Q: What is the target?

A: An ATP-dependent zinc protease from Gammaproteobacteria. The site is mostly loops, with an acidic stretch and a segment bearing aromatic and charged side chains.

Q: The target sequence is: MSRLLLLLSALTLPAVAAEPTLFGRYEQIKIEDLGKTLKAKMDTGAMTASLSARDIERFEREGEDWVRFRLAVEGADDTLYEHRLARIAEIKTRSEESSAVDPDDDNDAEQGPDYAERPVVQMQLCIGDQLREAEVNLTDRTHFRYPLLIGATAIRDLEAAIDPAQKYTAGRPTC

The starting minibinder, 73 residues long, is: QTEEERRMAADRLAHRYLYLANRNPEKAAAAEQKMANYPQGRAFLDALNAGEDAYEVYERIFGEDSDDYYRRQ

The predicted pose of the binder on its target:
């Protein structure tokens, strides 16, 4: 009476983690939904993506919520885009307007609510050869250098890291 | 006024110029006029008058992206 238990010792190799794609702090991004390539700030200090838009109007089509808008980007035409509305975000109004206030000009007082509502749309973003769906809020960004902001959520979904010493390392979008 | 305070004032005015250039050209021009009172403000204006890109000049003189100004408050 001897049952021989054969213990097979498997050599387990550690899984090699995929290295993140390294992007610069600025990149060219094509928004496939719009057919437009824009310069974007890759901003790990923001959570969501934001696109510069004007003439933003919500409407209903066939029982679904929609938004229409134009790009508020230097050199853009007046194309009116229509897109399904994913949601409305409440975005805390930062001190951006107060930081632009001239303390020597008494007529430059900041006014407005602590929060602003922004339409959010789900868009296909192409950076380098990578295509990812991302939520993008719509707001006027004409007082910023970059018409498109890419936040931490989209950077994470791209499995990317940002090198602040680099710019435009992904080149033209090739999706 | 200390040297750092003068630098901070020039930084605020240069940022205000860029922030308002497309939204309120009259207030942007007022910020431009005030910048001439500061050494780094004059450096910014001289580079612009030489045809350099305003955002690149800002980052060179003040060391950071003008779009991040509000995060330094």
């Amino acid at each position: 009476m001897s049952r021989l238990l054969l213990l097979l010792s498997a050599l387990t190799l550690p899984a090699v983690a995929a290295e993140p794609t390294l992007f610069g702090r600025y990149e060219q991004i094509k928004i496939e939904d719009l057919g437009k390539t824009l310069k974007a700030k890759m901003d790990t200090g923001a959570m969501t993506a934001s696109l510069s838009a004007r003439d933003i109007e919500r409407f209903e089509r066939e029982g679904e919520d929609w938004v229409r808008f134009r790009l508020a980007v230097e050199g853009a035409d007046d194309t009116l885009y229509e897109h399904r509305l994913a949601r409305i975000a409440e975005i805390k109004t930062r001190s951006e307007e107060s930081s632009a206030v001239d303390p020597d000009d008494d007529n430059d007082a900041e006014q407005g609510p602590d929060y602003a509502e922004r339409p959010v749309v789900q868009m296909q973003l192409c950076i380098g050869d990578q295509l990812r769906e991302a939520e993008v809020n719509l707001t006027d960004r004409t007082h910023f250098r970059y018409p498109l902001l890419i936040g931490a959520t989209a950077i994470r979904d791209l499995e990317a890291a940002i090198d602040p010493a680099q710019k435009y390392t992904a080149g033209r979008p090739t999706c | 006024q200390t040297e750092e305070e003068r630098r901070m004032a020039a930084d605020r005015l240069a940022h205000r110029y860029l922030y308002l250039a497309n939204r309120n050209p009259e207030k942007a021009a007022a910020a431009e006029q005030k910048m001439a009172n500061y050494p780094q403000g004059r450096a910014f204006l001289d580079a612009l008058n030489a045809g350099e890109d305003a955002y690149e000049v800002y980052e060179r003189i003040f060391g950071e992206d003008s779009d991040d100004y509000y995060r330094r408050q």

How are variants judged?

A: Each is compared with the parent, the best design so far. All structures and binding outcomes are computed, reflecting the quality of a predicted interface without support from experiments.

Q: What does R71E do in the binder's fifth helix?

A: R71 forms a salt bridge with target D43 and rests against G45, near the target's like-charged K41. The swap is predicted to bind worse and is dropped. No reliable binding position emerges, so contacts cannot explain the result.

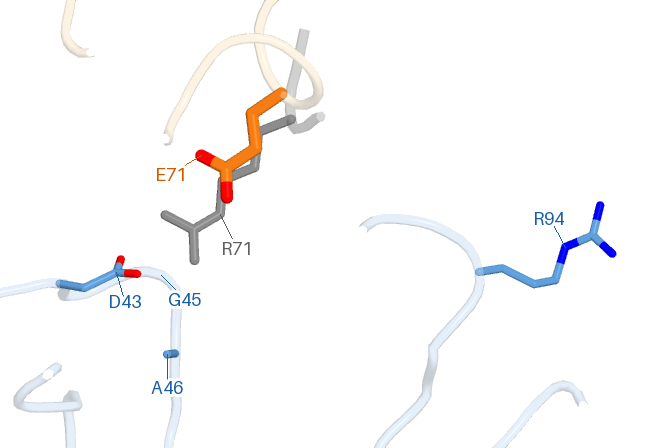
R71E near target D43, G45, A46 and R94, with the old side chain gray, the new one orange and target residues blue. Here and below, any dashes link polar atoms that lie close in one sampled model; only those that persist from model to model count as bonds in the text.

Q: What about R23P/E59R?

A: R23, in helix 1, pairs with target D140 and both packs against and hydrogen-bonds to target H143. E59, in helix 4, pairs with target R25. The variant is predicted to bind far worse, and its placement is uncertain. Proline may distort the helix while removing arginine's contacts, though the charge reversal could also contribute.

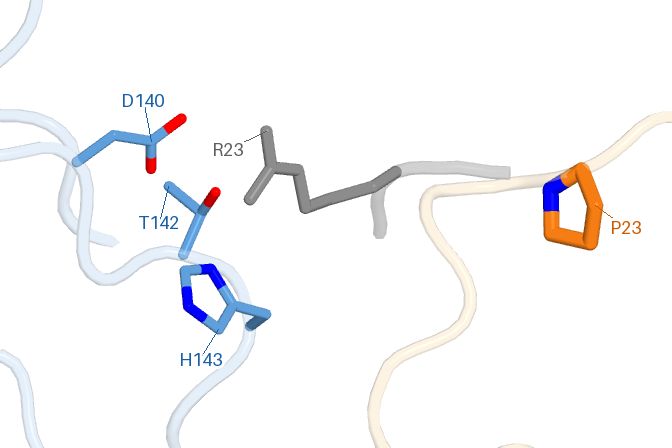
R23P overlaid on the parent's pose, with target D140, T142 and H143.

Q: And K34A/Y55D?

A: K34, in helix 2, forms a salt bridge with target D102, while Y55, in helix 4, lies against target R145. The pair is predicted to impair binding and is not kept. There is no dependable model of the complex, but losing either the charge pair or the ring could be responsible.

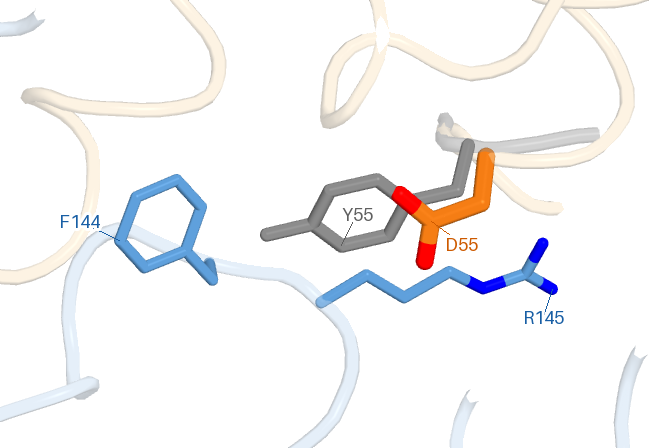
Y55D overlaid on the parent's pose, with target F144 and R145.

Q: How does A54I/R71E fare?

A: A54, in helix 4, has no lasting target contact, and R71 still pairs with target D43. This variant is predicted to bind better and becomes the parent. E71 now pairs with target K41, though it sits near the like-charged D43. Binder Y55 gains a hydrogen bond to the backbone of target F144, while some salt bridges elsewhere disappear. Since R71E alone is unfavorable, A54I makes the difference here. It makes no steady contact itself, so its bulk perhaps adjusts how helix 4 sits.

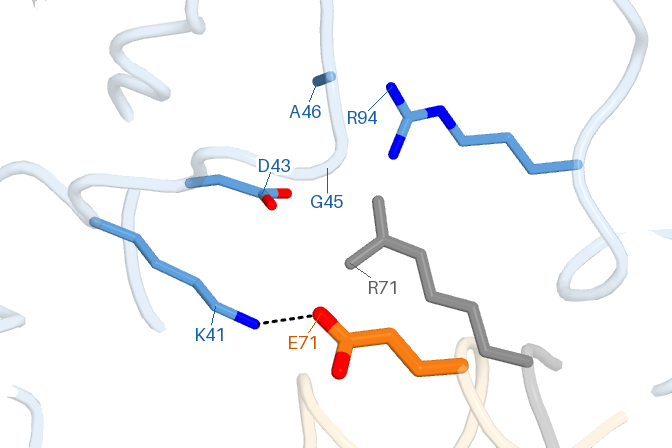
R71E with target K41, D43, G45, A46 and R94.

Q: What happens with Y70S/Q73H?

A: Y70, in helix 5, nestles against target S95, E96, H143 and F144, and its backbone hydrogen-bonds to S95. The binder's terminal Q73 also touches S95. The variant is predicted to bind much more weakly, with no clear docking position. Serine probably cannot fill the ring's space, although Q73H may share the blame.

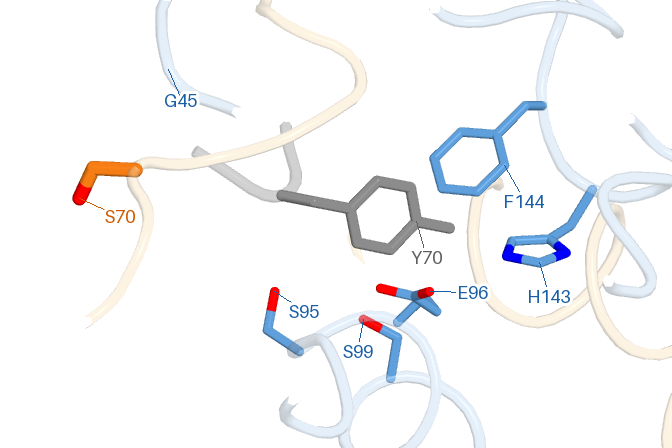
Y70S overlaid on the parent's pose, with target S95, E96, H143 and F144.

Q: And N24D/R42A?

A: Neither N24, in a binder loop, nor R42, in helix 3, consistently touches the target. The swaps are predicted to be harmless but bring no gain, so the parent stays. The new residues also lack steady contacts, and the loss of hydrogen bonds elsewhere, to target Y26 and S95, seems tolerable.

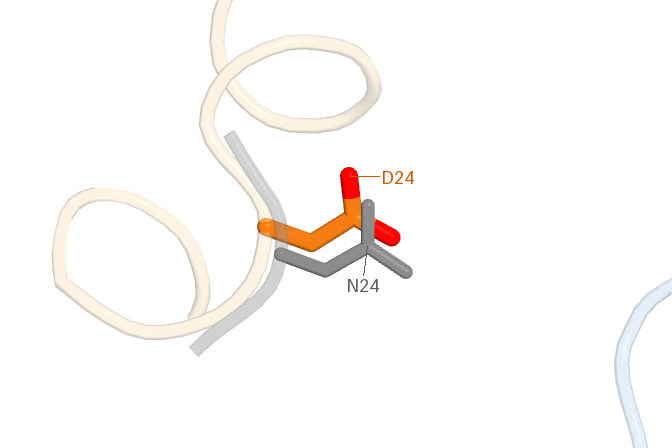
N24D, with no target residue close enough to draw.

Q: What does R12Q/A36R do?

A: R12, in helix 1, only grazes target P103, and A36, in helix 2, has no regular partner. Binding is predicted to stay about the same, and neither swap is kept. Neither new residue engages the target. Binder R16 shifts its salt bridge from target D108 to D102, suggesting that the acidic stretch offers alternative partners.

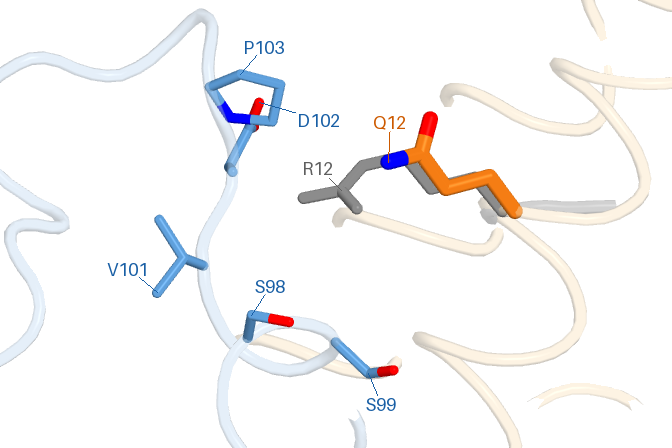
R12Q with target S98, S99, V101, D102 and P103.

Q: What about R16Y/Q73W?

A: R16, in helix 1, pairs with target D108, leans on D102 and hydrogen-bonds to the backbone of A100. Binder Q73 touches target S95. These swaps are predicted to be very harmful, and the binder cannot be placed reliably. Tyrosine lacks the positive charge that suits this acidic stretch, and a bulky tryptophan might also fit poorly.

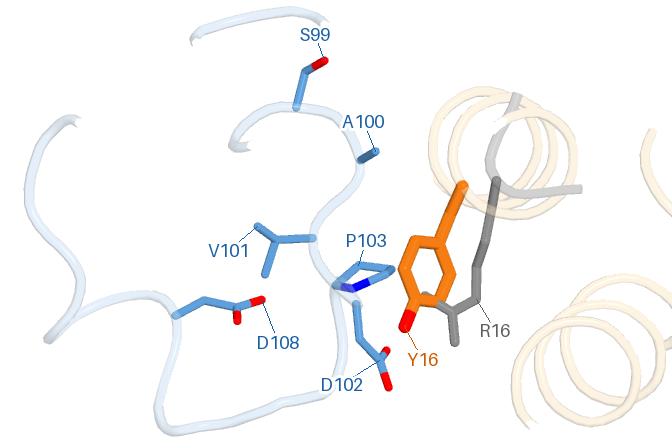
R16Y with target A100, V101, D102 and D108.

Q: And A21R alone?

A: A21, in helix 1, makes no persistent target contact. The swap is predicted to improve binding and is carried forward. R21 has no steady partner here either, and binder Y70 loses its backbone hydrogen bond to target S95, so the contacts leave the gain unexplained.

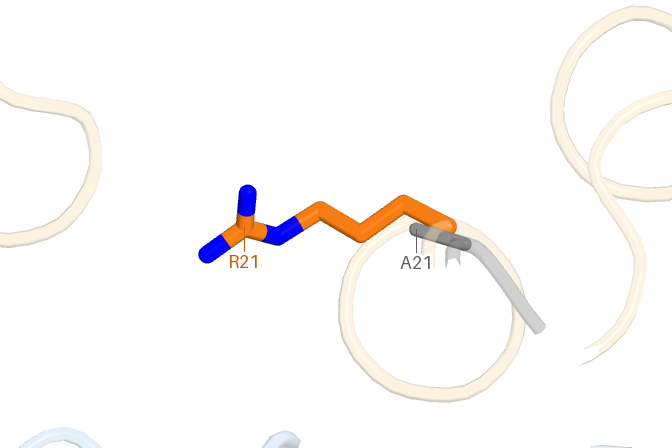
A21R, with no target residue near enough to show.

Q: How does N22H/D67V turn out?

A: N22, in helix 1, touches target T142. D67, in helix 5, fits against target F144 and R145 and hydrogen-bonds to the backbone of R145 and Y146. The variant is predicted to bind far worse, with no trustworthy bound arrangement. Valine's side chain cannot accept hydrogen bonds, a plausible cause that cannot be separated from N22H.

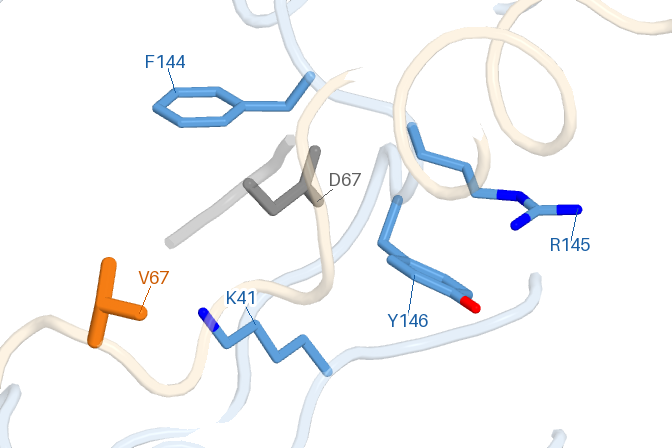
D67V overlaid on the parent's pose, with target K41, F144, R145 and Y146.

Q: What about E56R/Y70F?

A: E56, in helix 4, pairs with target R145. Binder Y70 lies against target S95, E96, H143 and F144 and, in this parent, hydrogen-bonds to S99. The pair is predicted to impair binding severely, leaving the binder's position unresolved. Arginine may repel R145, and phenylalanine lacks tyrosine's hydroxyl. Either could matter.

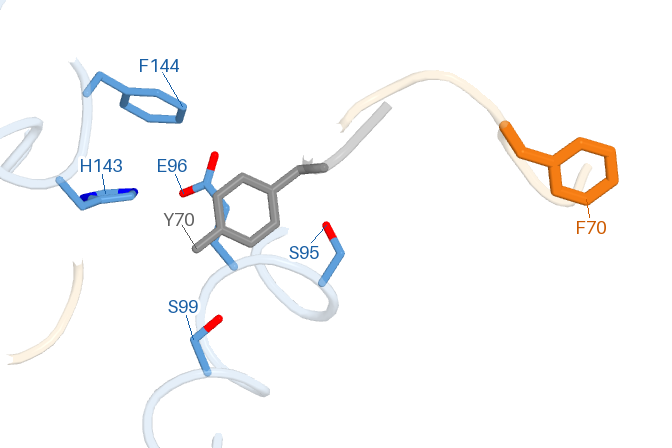
Y70F overlaid on the parent's pose, with target S95, E96, S99, H143 and F144.

Q: And R23Y/Y55Q?

A: Binder R23 holds target D140 by a salt bridge and hydrogen-bonds to its backbone and to H143. Binder Y55 covers target F144 and R145, hydrogen-bonding to the F144 backbone. The variant is predicted to bind much more weakly, and no convincing complex results. Losing the charge facing D140, the ring beside R145, or both is the likely cause.

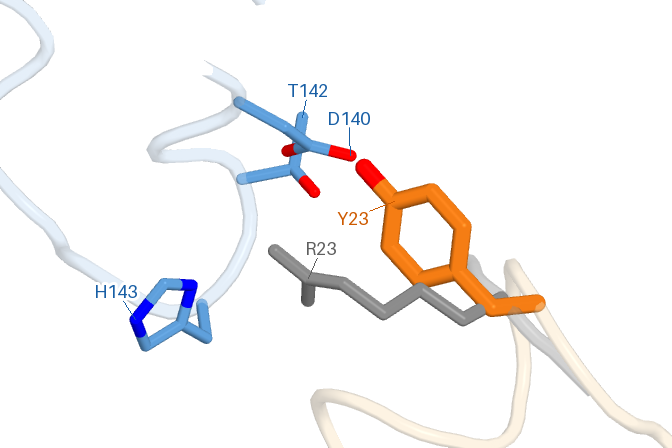
R23Y overlaid on the parent's pose, with target D140, T142 and H143.

Q: What does H15M/N22Y do?

A: Both sit in helix 1, where H15 brushes target S99 and N22 rests on target T142. The variant is predicted to bind more tightly and becomes the parent. M15 and Y22 keep the same partners, while binder D67 loses its bond to target Y146 and binder Y70 its packing with target F144. The contacts offer no clear explanation. Tyrosine may cover T142 more fully, or methionine may favor the helix.

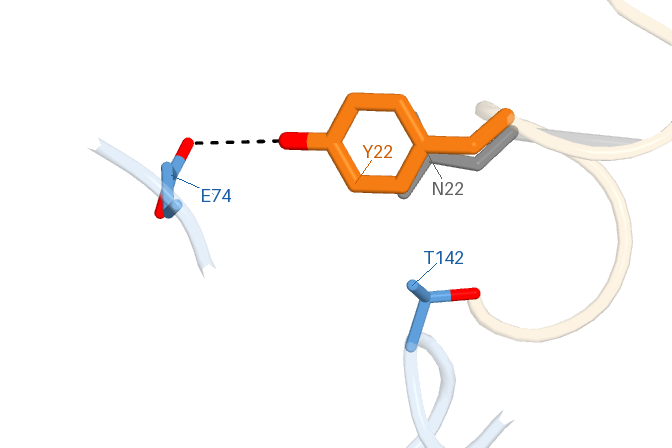
N22Y with target E74 and T142.

Q: How about D11Q/Y55F?

A: D11, in helix 1, has no stable target contact. Binder Y55 packs against target F144 and R145, bonding to the F144 backbone and, through its own backbone, to R145. The swaps are predicted to be helpful, and both are kept. F55 gives up the F144 hydrogen bond but extends its packing to target H143, and binder E59 and D65 gain salt bridges with target R145. The ring seems to matter more than the hydroxyl, although D11Q may contribute.

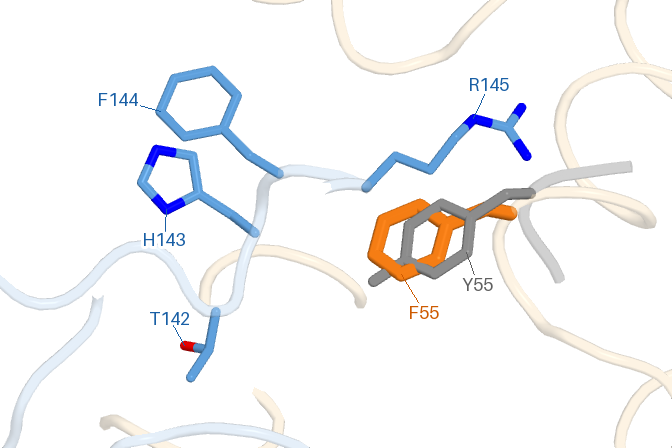
Y55F with target T142, H143, F144 and R145.

Q: And D67A/R72D?

A: Binder D67 sits against target F144 and R145 and bonds to the R145 backbone, while R72, also in helix 5, has no steady partner. The variant is predicted to bind far worse. A67 retains only the F144 contact, D72 finds no partner, and binder R23 stops packing against target H143. The lost hydrogen bond is a likely cause, consistent with the D67V variant, though neither isolates position 67.

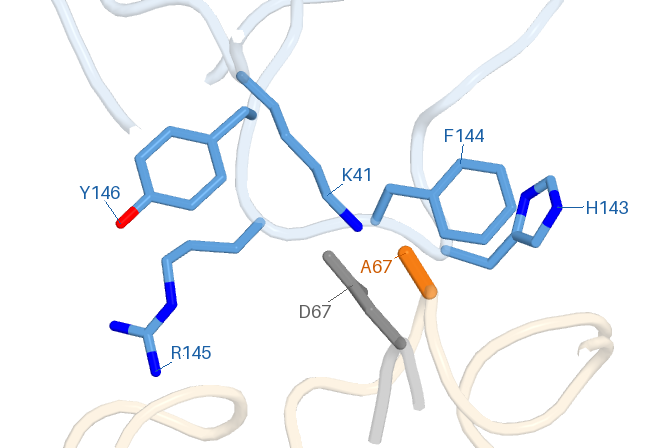
D67A with target K41, H143, F144, R145 and Y146.

Q: What happens with R16E/R23K?

A: Binder R16 lies along target A100, V101 and D102 and pairs with D108, while binder R23 grips target D140 and H143. The variant is predicted to bind more weakly. E16 loses steady contact, probably repelled by the acidic stretch. K23 keeps the D140 salt bridge and hydrogen-bonds to target T142 and H143, but lacks arginine's packing, so it may be only a partial substitute.

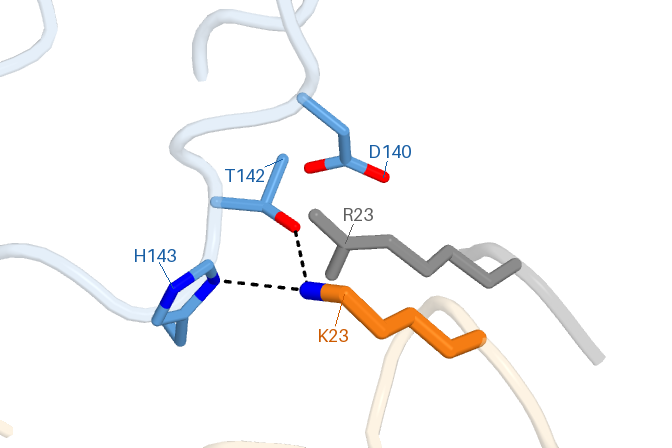
R23K with target D140, T142 and H143.

Q: Which design is best overall?

A: The one carrying D11Q/H15M/A21R/N22Y/A54I/Y55F/R71E. It is predicted to bind far better than the start, with a confidently modelled interface. Its sequence is: QTEEERRMAAQRLAMRYLYLRYRNPEKAAAAEQKMANYPQGRAFLDALNAGEDIFEVYERIFGEDSDDYYERQ

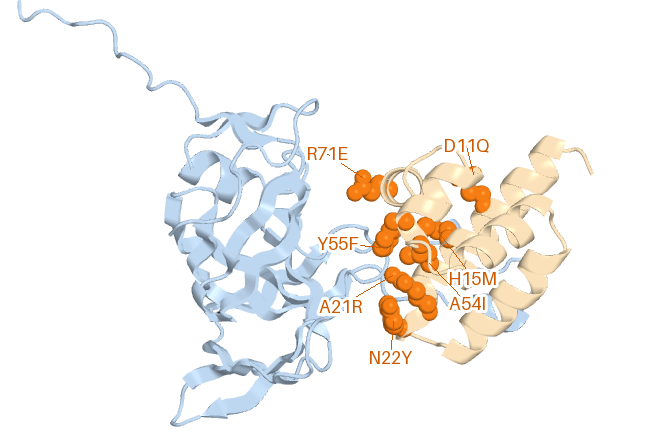
The whole final complex, with the target pale blue, the binder pale orange and side chains that differ from the start as orange spheres.

Q: What does this target want from a binder?

A: The predictions favor surrounding the target loop from D140 to R145. Binder R23 pairs with D140, while L18, Y19, F55 and Y70 pack around target H143. Binder Y22 lies on target T142, whose backbone accepts a hydrogen bond from binder R21 in the final model. Position 55 suits an aromatic ring and needs no hydroxyl.

They also favor matching charges locally. Binder R16, K27 and K34 face target D102 and D108, while binder E56, E59 and D65 gather around target R145, whose backbone is held by the aspartate at 67. Positions without steady contacts, such as 54, can matter too.

Variants that remove the positive charge at 16 or 23, the ring at 55, the tyrosine at 70 or the acid at 56 or 67 are all predicted to bind worse. Each of those swaps comes paired with another, so individual blame is inferred, but they are the changes to avoid.